# Antibody substitutions against D,D-heptose 1,7-bisphosphate phosphatase

The target is D,D-heptose 1,7-bisphosphate phosphatase from Paraburkholderia acidisoli.

Target sequence: MRSARAQWPAVFLDINGALIHDSWHRDNHADPARMRLAPGAAEALERLAQAPLRLVIVSHQRDVSLDKMETQLQRLFARCGARLHAAYWCPHDSHDLHDPRGALATYAGACTCRKPQPGMLLRAQREHDIDLSQSWLIGEHANDIEAGNRAGCRSILTDGGNEAAWHSEPARLPYAIVTNLHDAAQMIVERHAYEHAEPAPEVTGTHFA

Starting antibody Fv, with heavy (HC) and light (LC) chains each numbered sequentially: VH: QVQLLESGAVLARPGTSVKISCKASGFTSTNYVDHWVKQRPGQGLEWIGGNYPTFGLTMYDPKFQGRVTITADTSTSTVFMELSSLRSEDTAVYYCARGPYAALEYWGQGTLVTVSS VL: DIQMTQSPSSLSASVGDRVTITCKASQDIDFMLSWYQQKPEKAPKSLIYYTEFLQDGVPSRFSGSGSGTDYTLTISSLQPEDFATYYCLQSHSRPWTFGGGTKVEIK

A model of the two together, with the target as the first chain:
């Protein structure tokens, strides 16, 4: 007889300019050892670490040593008192839709893991007992938002207002738009604390004035 | 655990309206869609529409637009479907379903609506 | 509207058999396909969403695959409790449309 599984809320993050400074791609060479946190990201991670939320990376990456990336990310997170719980990588390249070199079989939609497909979030749910319905995604693009929405997360858009197509498809609508990663972290932790606060001692539902 | 509980069976006359309910309990999600699905006796499934409460949006199959109204009361965790100008072909079981966007993850038990003169 | 052609409309198989059910969409639906199981006089039950992802509590003998217009539900070793009608649903373009169903009977 299987016991009920513990379910954990998560915050899904991308390796993007809001989290990681772009200098690790110097001279068209990605070097994980050169990764460092973007301005404001340390404060965001410190804030997220104050709540019982699992931090999970979901990102498109290929042609880079993923083991070295995870090691460096764990180190960077640890300096903030945070823990990177898991990382999911999609190696599939969608640029073939914009590059007609005859690789149509590898164009967008060829896999279920590259955003806006929710596959990386769905795998995290299965492999790490994540409660997606209590989880969050922070992203910079409509494809990030859609992946989170398709998975049942609340999706927060950073650097808001630049996506002209926001109003045309419900799956691409963000739960909130904020300026930066720290503001997203602040909102998430405050909302999580509010939703999981112990209720005040209950006055029965028949109390009338 | 989680449950979608629909209102009881309805016997109605042609030309009238029916409003059926679907009460959700045990759900913790805040980003979901509540769908309605029709199944005529011995027939397959047909999507009617969905309500996305986070954004206050309702979507309908054009075949039902104008006769169906889907509404929600988030304070009672209840979604409603009202079908007007009833016809004999509206005799069917009506299911509510909930899930993230278009994944109909959980289903109600179904409400039989019988339209007869 | 996207037409979903589901085949076969019915089949009979023995316990332990591998069963394959297909859905063909009238246009590319970009993995936006789910599978449902319905037993007589019961509500549908969700099996698979986004082509290949199993819902919680669904046995691993169920699997989904496909891309573009062609999608498949596979039951690797049919069990007596798998007697049911199976439906696919595309959710790429509204109105979302179901396949016609496949009734699976156990010999």
């Amino acid at each position: 007889m299987r016991s009920a599984r513990a379910q954990w809320p998560a915050v899904f993050l991308d390796i993007n300019g809001a989290l990681i400074h772009d200098s690790w791609h110097r001279d068209n060479h990605a070097d994980p050892a050169r990764m460092r946190l973007a301005p404001g990201a340390a404060e965001a991670l410190e804030r997220l670490a104050q709540a019982p939320l699992r931090l999970v990376i979901v990102s498109h990456q290929r042609d880079v040593s993923l083991d070295k990336m995870e090691t460096q990310l764990q180190r960077l997170f640890a300096r903030c008192g945070a823990r990177l719980h898991a990382a999911y990588w999609c190696p599939h390249d969608s640029h073939d839709l914009h590059d007609p070199r005859g690789a149509l079989a590898t164009y967008a939609g060829a896999c279920t893991c590259r955003k806006p497909q929710p596959g990386m979030l769905l795998r995290a749910q299965r492999e790490h007992d994540i409660d997606l319905s209590q989880s969050w995604l922070i992203g910079e693009h409509a494809n990030d938002i859609e992946a989170g929405n398709r998975a049942g997360c609340r999706s927060i858009l950073t650097d808001g207002g630049n996506e002209a197509a926001w109003h045309s498809e419900p799956a691409r609508l963000p739960y909130a738009i904020v300026t930066n990663l720290h503001d997203a972290a602040q909102m998430i932790v405050e909302r999580h604390a509010y939703e999981h606060a112990e209720p005040a001692p209950e006055v029965t539902g028949t109390h009338f004035a | 655990q989680v449950q979608l509980l629909e209102s009881g069976a309805v016997l109605a006359r042609p030309g009238t309206s029916v409003k059926i309910s679907c009460k959700a309990s045990g759900f913790t999600s805040t980003n979901y869609v509540d769908h309605w699905v029709k199944q005529r006796p011995g027939q397959g499934l047909e999507w009617i529409g969905g309500n996305y409460p986070t954004f206050g949006l309702t979507m309908y199959d054009p075949k039902f637009q104008g006769r169906v109204t889907i509404t929600a009361d988030t304070s009672t965790s209840t979604v409603f479907m009202e079908l007007s100008s009833l016809r004999s072909e509206d005799t069917a079981v009506y299911y509510c379903a909930r899930g993230p966007y278009a994944a109909l993850e959980y289903w109600g038990q179904g409400t039989l609506v019988t339209v007869s003169s | 509207d996207i037409q979903m052609t589901q085949s076969p409309s019915s089949l009979s198989a023995s316990v332990g058999d591998r069963v394959t059910i297909t859905c063909k969409a009238s246009q590319d639906i970009d993995f936006m396909l789910s599978w449902y199981q319905q037993k007589p006089e019961k509500a549908p039950k969700s099996l698979i969403y986004y082509t290949e992802f199993l819902q919680d509590g669904v046995p691993s003998r169920f699997s989904g695959s496909g891309s573009g217009t062609d999608y498949t539900l596979t039951i690797s070793s049919l069990q007596p409790e798998d007697f049911a009608t199976y439906y696919c649903l595309q959710s790429h373009s509204r109105p979302w449309t179901f396949g016609g169903g496949t009734k699976v009977e156990i010999k």

All structures and binding outcomes here come from computation, not measurement.

## LC Y50N and LC F53M

Relative to the starting design, LC Y50N with LC F53M makes the predicted interaction much weaker. LC Tyr50 originally rests against target Pro118 and Arg150 and hydrogen-bonds to the Arg150 backbone, while LC Phe53 covers target Thr112, Gly119 and Leu122. Asparagine and methionine probably cannot replace those broad rings, though their separate effects are unknown. The mutant cannot be placed reliably on the target and is dropped.

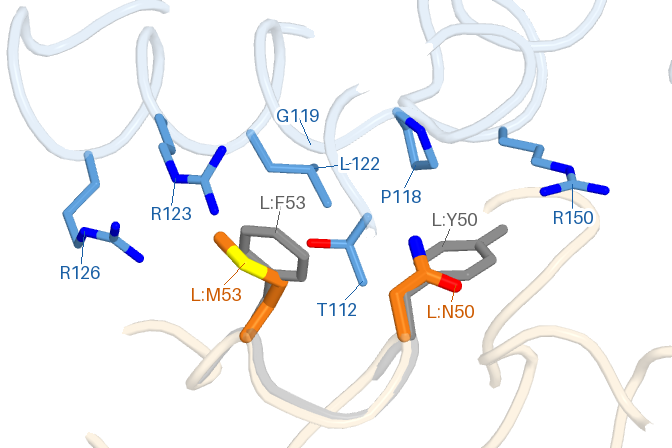
LC Y50N and LC F53M overlaid on the earlier pose, with old side chains gray, new ones orange, and target residues, including Pro118, Leu122 and Arg150, blue. Here and below, any dashes link polar atoms that lie close in one sampled model; the text counts only contacts that most of the models share.

## HC S29L and LC Y50A

As far as predicted binding goes, HC S29L with LC Y50A is highly detrimental. Leucine adds bulk where HC Ser29 meets target Ser133, and alanine removes the ring and hydroxyl of LC Tyr50. No dependable binding arrangement emerges. Losing the tyrosine is a plausible cause, but the leucine may contribute, and neither substitution is kept.

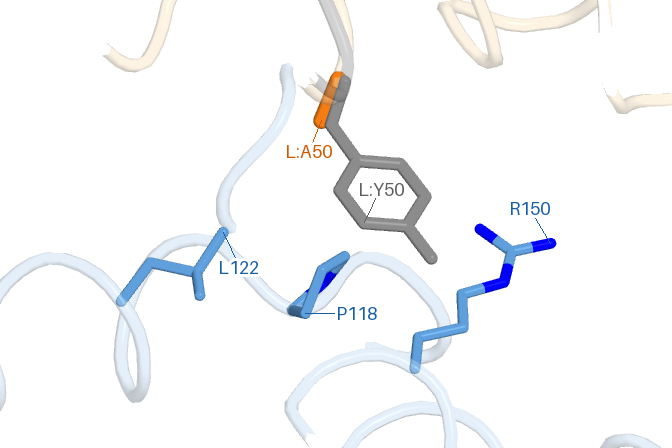
LC Y50A overlaid on the earlier pose, beside target Pro118, Leu122 and Arg150.

## HC T54D

There is reason to expect that HC T54D makes binding much weaker. HC Thr54, in the CDR-H2 loop, only grazes target Tyr175, so lost contact hardly explains the result. A carboxylate may be costly to shield from water beside that ring, but the mutant's placement is too uncertain to tell. Threonine stays.

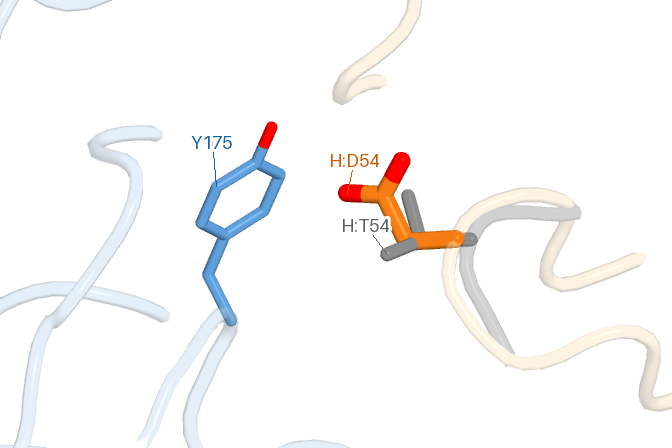
HC T54D beside target Tyr175.

## HC Y52R

HC Y52R is likely to be very detrimental to binding, relative to the starting design. HC Tyr52 lies against target Pro170, whereas arginine hydrogen-bonds to that proline's backbone. Aromatic faces pair well with proline rings, and the new bond apparently fails to repay the lost packing and added charge. The starting design remains the best so far.

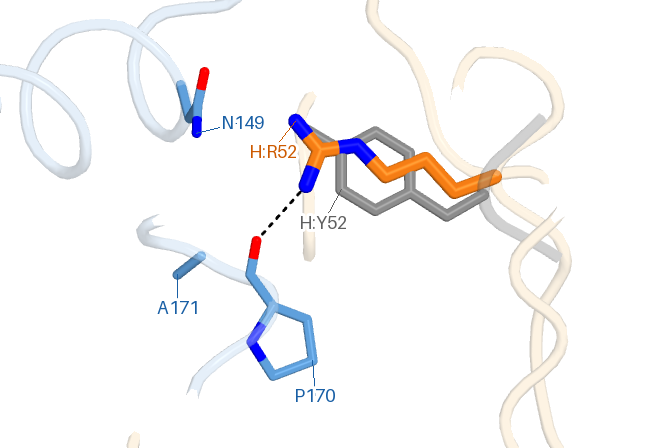
HC Y52R with target Asn149, Pro170 and Ala171.

## HC S29G

The computed outcome of HC S29G is a more stable complex. In CDR-H1, serine sits against target Ser133, while glycine only brushes Ser133 and Gln134. Elsewhere, LC Arg94 gains packing against target Pro170. The local contacts do not explain the benefit, though glycine's backbone freedom may let the antibody settle better. This mutant becomes the best design so far.

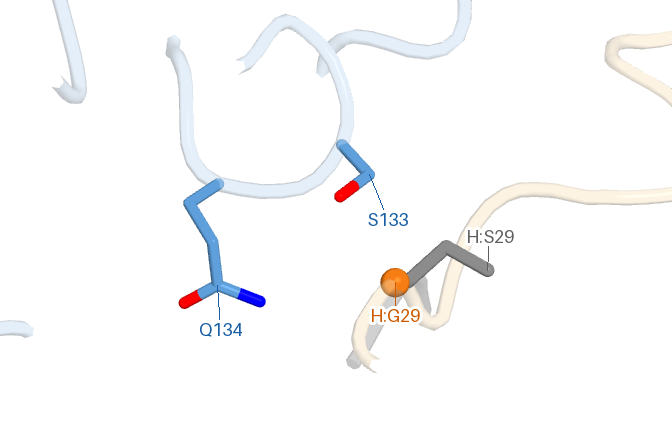
HC S29G beside target Ser133 and Gln134.

## HC Y52A and LC R94G

Once HC Y52A and LC R94G are in the sequence, affinity is predicted to be lower. Both original residues touch target Pro170, and LC Arg94 forms a salt bridge with target Glu169. Neither replacement holds a lasting contact, and HC Tyr101 also loses its hydrogen bond to Glu169. The cost cannot be divided between the substitutions, and both are discarded.

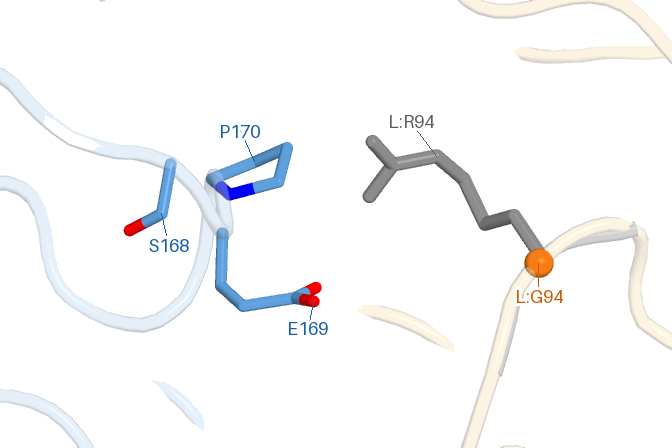
LC R94G with target Ser168, Glu169 and Pro170.

## HC P100G and LC R94Y

Relative to the best design so far, HC P100G with LC R94Y makes the modelled interaction much weaker. Glycine gives up the packing of HC Pro100 against target Ala151 and Gly152, and may loosen CDR-H3. The new LC tyrosine reaches target Glu169 and Pro170 but cannot form a salt bridge. CDR-H1 contacts rearrange, and HC Tyr101 again loses its bond to Glu169. Either substitution could be responsible, and neither goes forward.

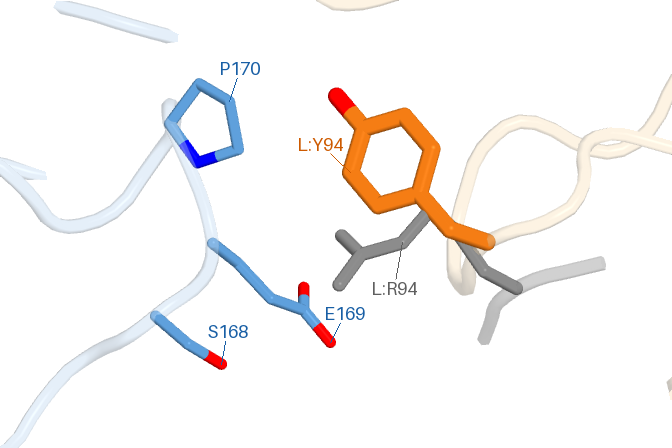
LC R94Y with target Ser168, Glu169 and Pro170.

## HC M59K

For binding the target, HC M59K is predicted to be strongly detrimental. HC Met59 leans on target Pro170, whereas lysine merely skims target Ser168. Despite some new contacts elsewhere, HC Phe55 loses target Pro174 and HC Pro100 loses target Ala151. A charged tip seems poorly suited to the nonpolar cluster around Pro170, and methionine is retained.

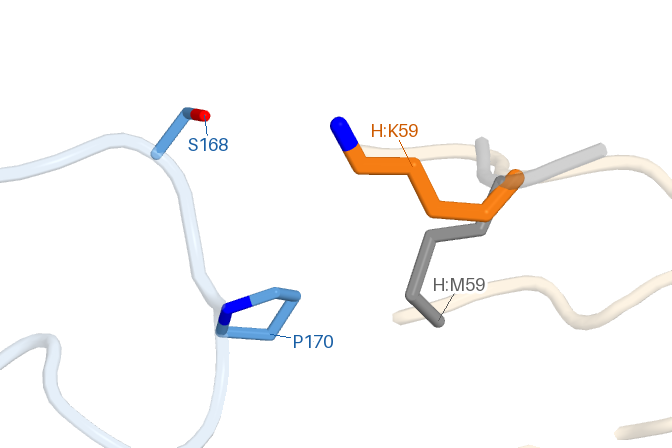
HC M59K near target Ser168 and Pro170.

## LC F53S

There is reason to expect much weaker binding with LC F53S. Small, polar serine is unlikely to cover target Thr112, Gly119 and Leu122 as phenylalanine does, and the mutant has no reliable docked position. This single substitution suggests that the CDR-L2 ring matters in itself. Phenylalanine stays.

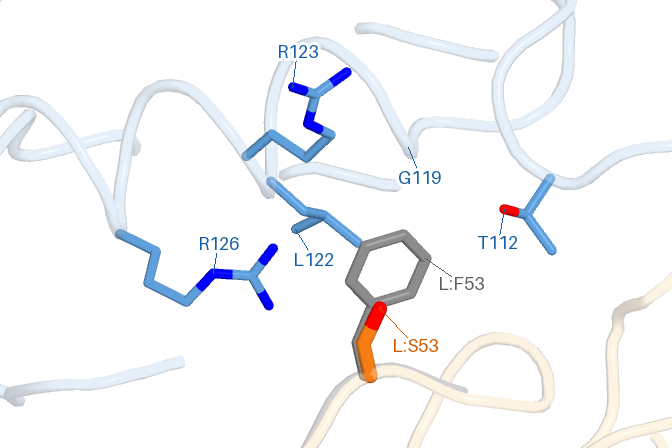
LC F53S overlaid on the earlier pose, near target Thr112, Gly119, Leu122 and Arg123.

## HC L57S

HC L57S is likely, against the best design so far, to be very detrimental to binding. HC Leu57 presses on target Pro170, but serine makes no persistent contact, and LC Arg94 also slips off that proline. Hydrophobic reach appears important here, and serine is rejected.

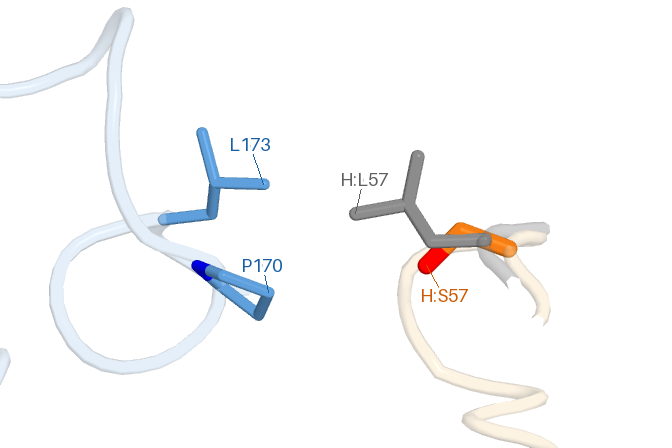
HC L57S with target Pro170 and Leu173.

## HC E105N

The predicted outcome of HC E105N is a complex of about the same stability. Neither residue at this CDR-H3 position engages the target consistently. Elsewhere, CDR-H1 gains hydrogen bonds to target Asp131 and Ser133 and loses one to Asn149, while HC Pro100 loses its packing. These shifts may cancel out, and the substitution is not adopted.

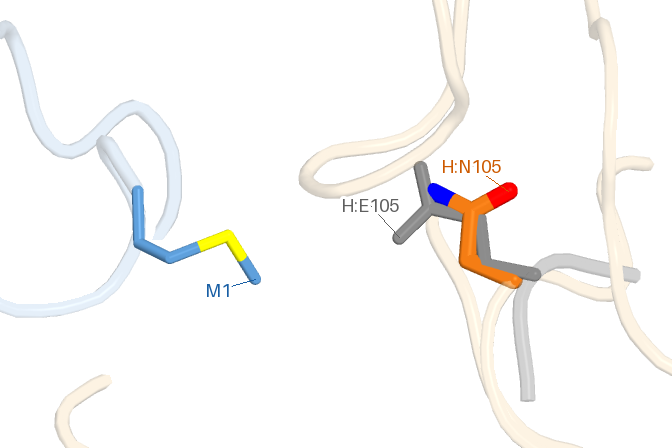
HC E105N with target Met1.

## HC Y101E

With HC Y101E in the sequence, affinity is expected to be far lower. HC Tyr101 contacts target Arg150, Pro170 and Ala171 and hydrogen-bonds to Glu169. Glutamate keeps only Arg150 and Ala171, and the antibody shifts on the target. Replacing a hydrogen-bond donor with a negative charge near Glu169 probably turns attraction into repulsion. Tyrosine is kept.

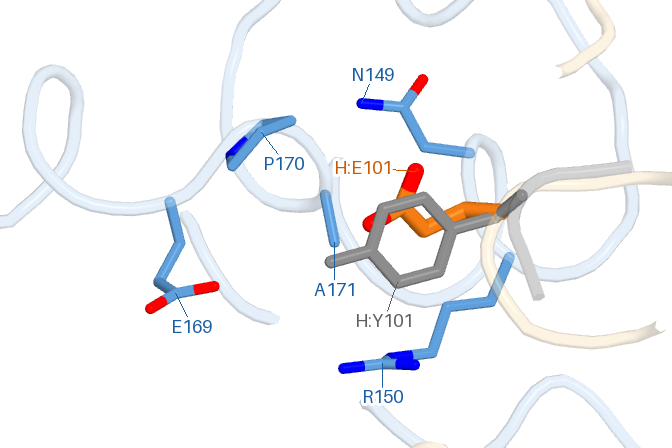
HC Y101E among target Arg150, Glu169, Pro170 and Ala171.

## HC F55N

Compared with the best design so far, HC F55N makes the computed interaction much weaker. HC Phe55 spans target Leu173 and Pro174, whereas asparagine scarcely reaches Leu173. These nonpolar side chains offer an amide no hydrogen-bond partner, which probably explains their preference for the ring. The mutant is set aside.

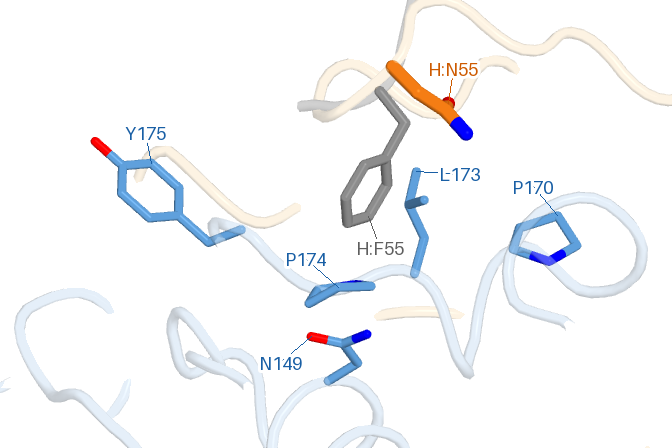
HC F55N near target Leu173, Pro174 and Tyr175.

## HC T54V and HC L57I

As far as modelled binding goes, HC T54V with HC L57I is beneficial. Valine swaps threonine's hydroxyl for a methyl group, turning a glancing touch on target Tyr175 into packing. Isoleucine preserves leucine's contact with target Pro170. A nonpolar preference fits the earlier aspartate and serine results at these positions, although neither substitution can be credited alone. Both join HC S29G in the best design so far.

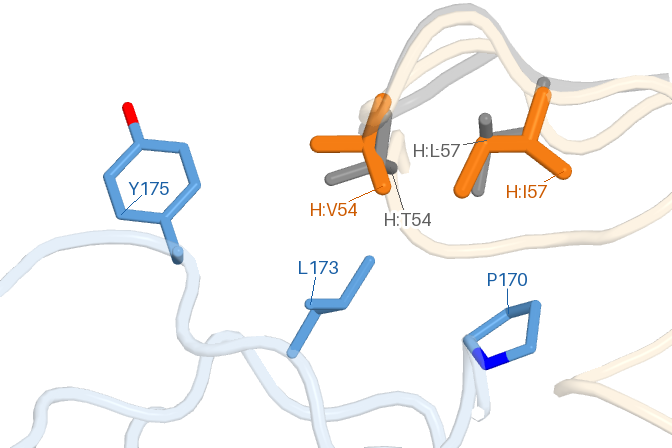
HC T54V and HC L57I with target Pro170, Leu173 and Tyr175.

## LC R94F

There is reason to expect that LC R94F makes binding far weaker. Phenylalanine keeps arginine's contact with target Pro170 but forfeits the salt bridge to Glu169. Hydrogen bonds from HC Tyr101 to target Glu169 and from LC Tyr50 to target Arg150 also vanish. Every mutant lacking LC Arg94 loses that HC Tyr101 bond, suggesting that arginine holds Glu169 in place. Arginine stays.

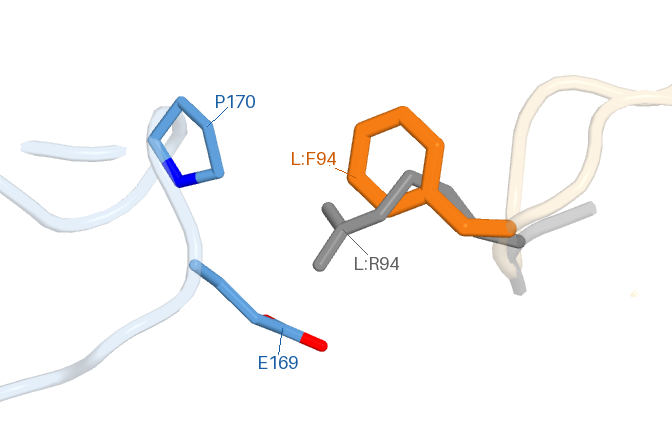
LC R94F beside target Glu169 and Pro170.

## LC S91E

LC S91E is likely to be highly detrimental to binding, relative to the best design so far. LC Ser91 hydrogen-bonds through its backbone to target Arg150, and glutamate keeps that bond without gaining a salt bridge. Farther away, HC Asn31 and HC Phe55 trade some of their contacts for others. The local contact does not explain the loss, though an unpaired charge or crowding might. Serine is retained.

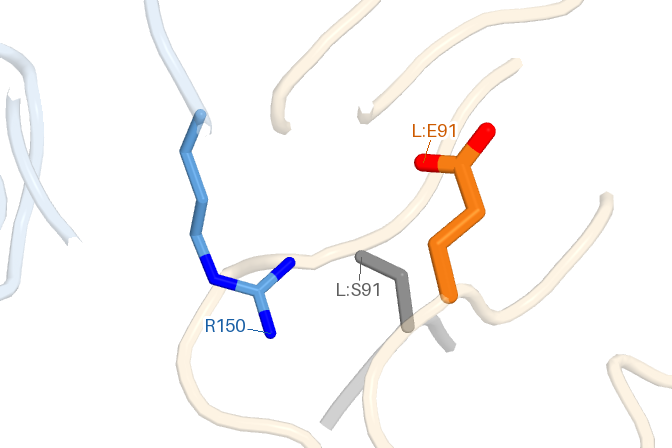
LC S91E beside target Arg150.

## The design with HC S29G, HC T54V and HC L57I

The best design overall carries these three substitutions. It is predicted to bind far better than the starting antibody, and its interface is modelled with confidence.

Final sequence: VH: QVQLLESGAVLARPGTSVKISCKASGFTGTNYVDHWVKQRPGQGLEWIGGNYPVFGITMYDPKFQGRVTITADTSTSTVFMELSSLRSEDTAVYYCARGPYAALEYWGQGTLVTVSS VL: DIQMTQSPSSLSASVGDRVTITCKASQDIDFMLSWYQQKPEKAPKSLIYYTEFLQDGVPSRFSGSGSGTDYTLTISSLQPEDFATYYCLQSHSRPWTFGGGTKVEIK

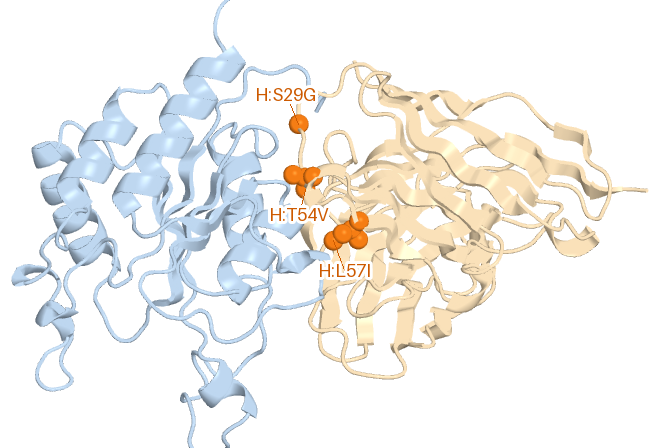
The whole final complex, with the target pale blue, the antibody pale orange, and HC S29G, T54V and L57I as orange spheres.

## What this target wants from a binder

The predictions favor nonpolar cover over the target's Pro170 to Tyr175 stretch. HC Tyr52, Ile57 and Met59 surround target Pro170, while HC Val54 meets Tyr175 and HC Phe55 covers Leu173 through Tyr175. Nearby, target Glu169 is best served by a positive charge at LC Arg94 and an aromatic hydrogen-bond donor at HC Tyr101.

On the target helices bearing Leu122 and Arg150, the predictions favor the rings of LC Tyr50 and Phe53, with the clearer evidence for Phe53. They also prefer glycine to serine at HC position 29. HC Pro100 is worth preserving, though it is never replaced alone.

The changes to avoid are charged or small polar residues at the CDR-H2 contact positions, removal of contacting aromatic rings, and loss of the salt bridge to target Glu169. An opposite charge nearby is not enough to justify a substitution: glutamate at HC position 101 or LC position 91 sits beside target Arg150, yet each sharply weakens predicted binding.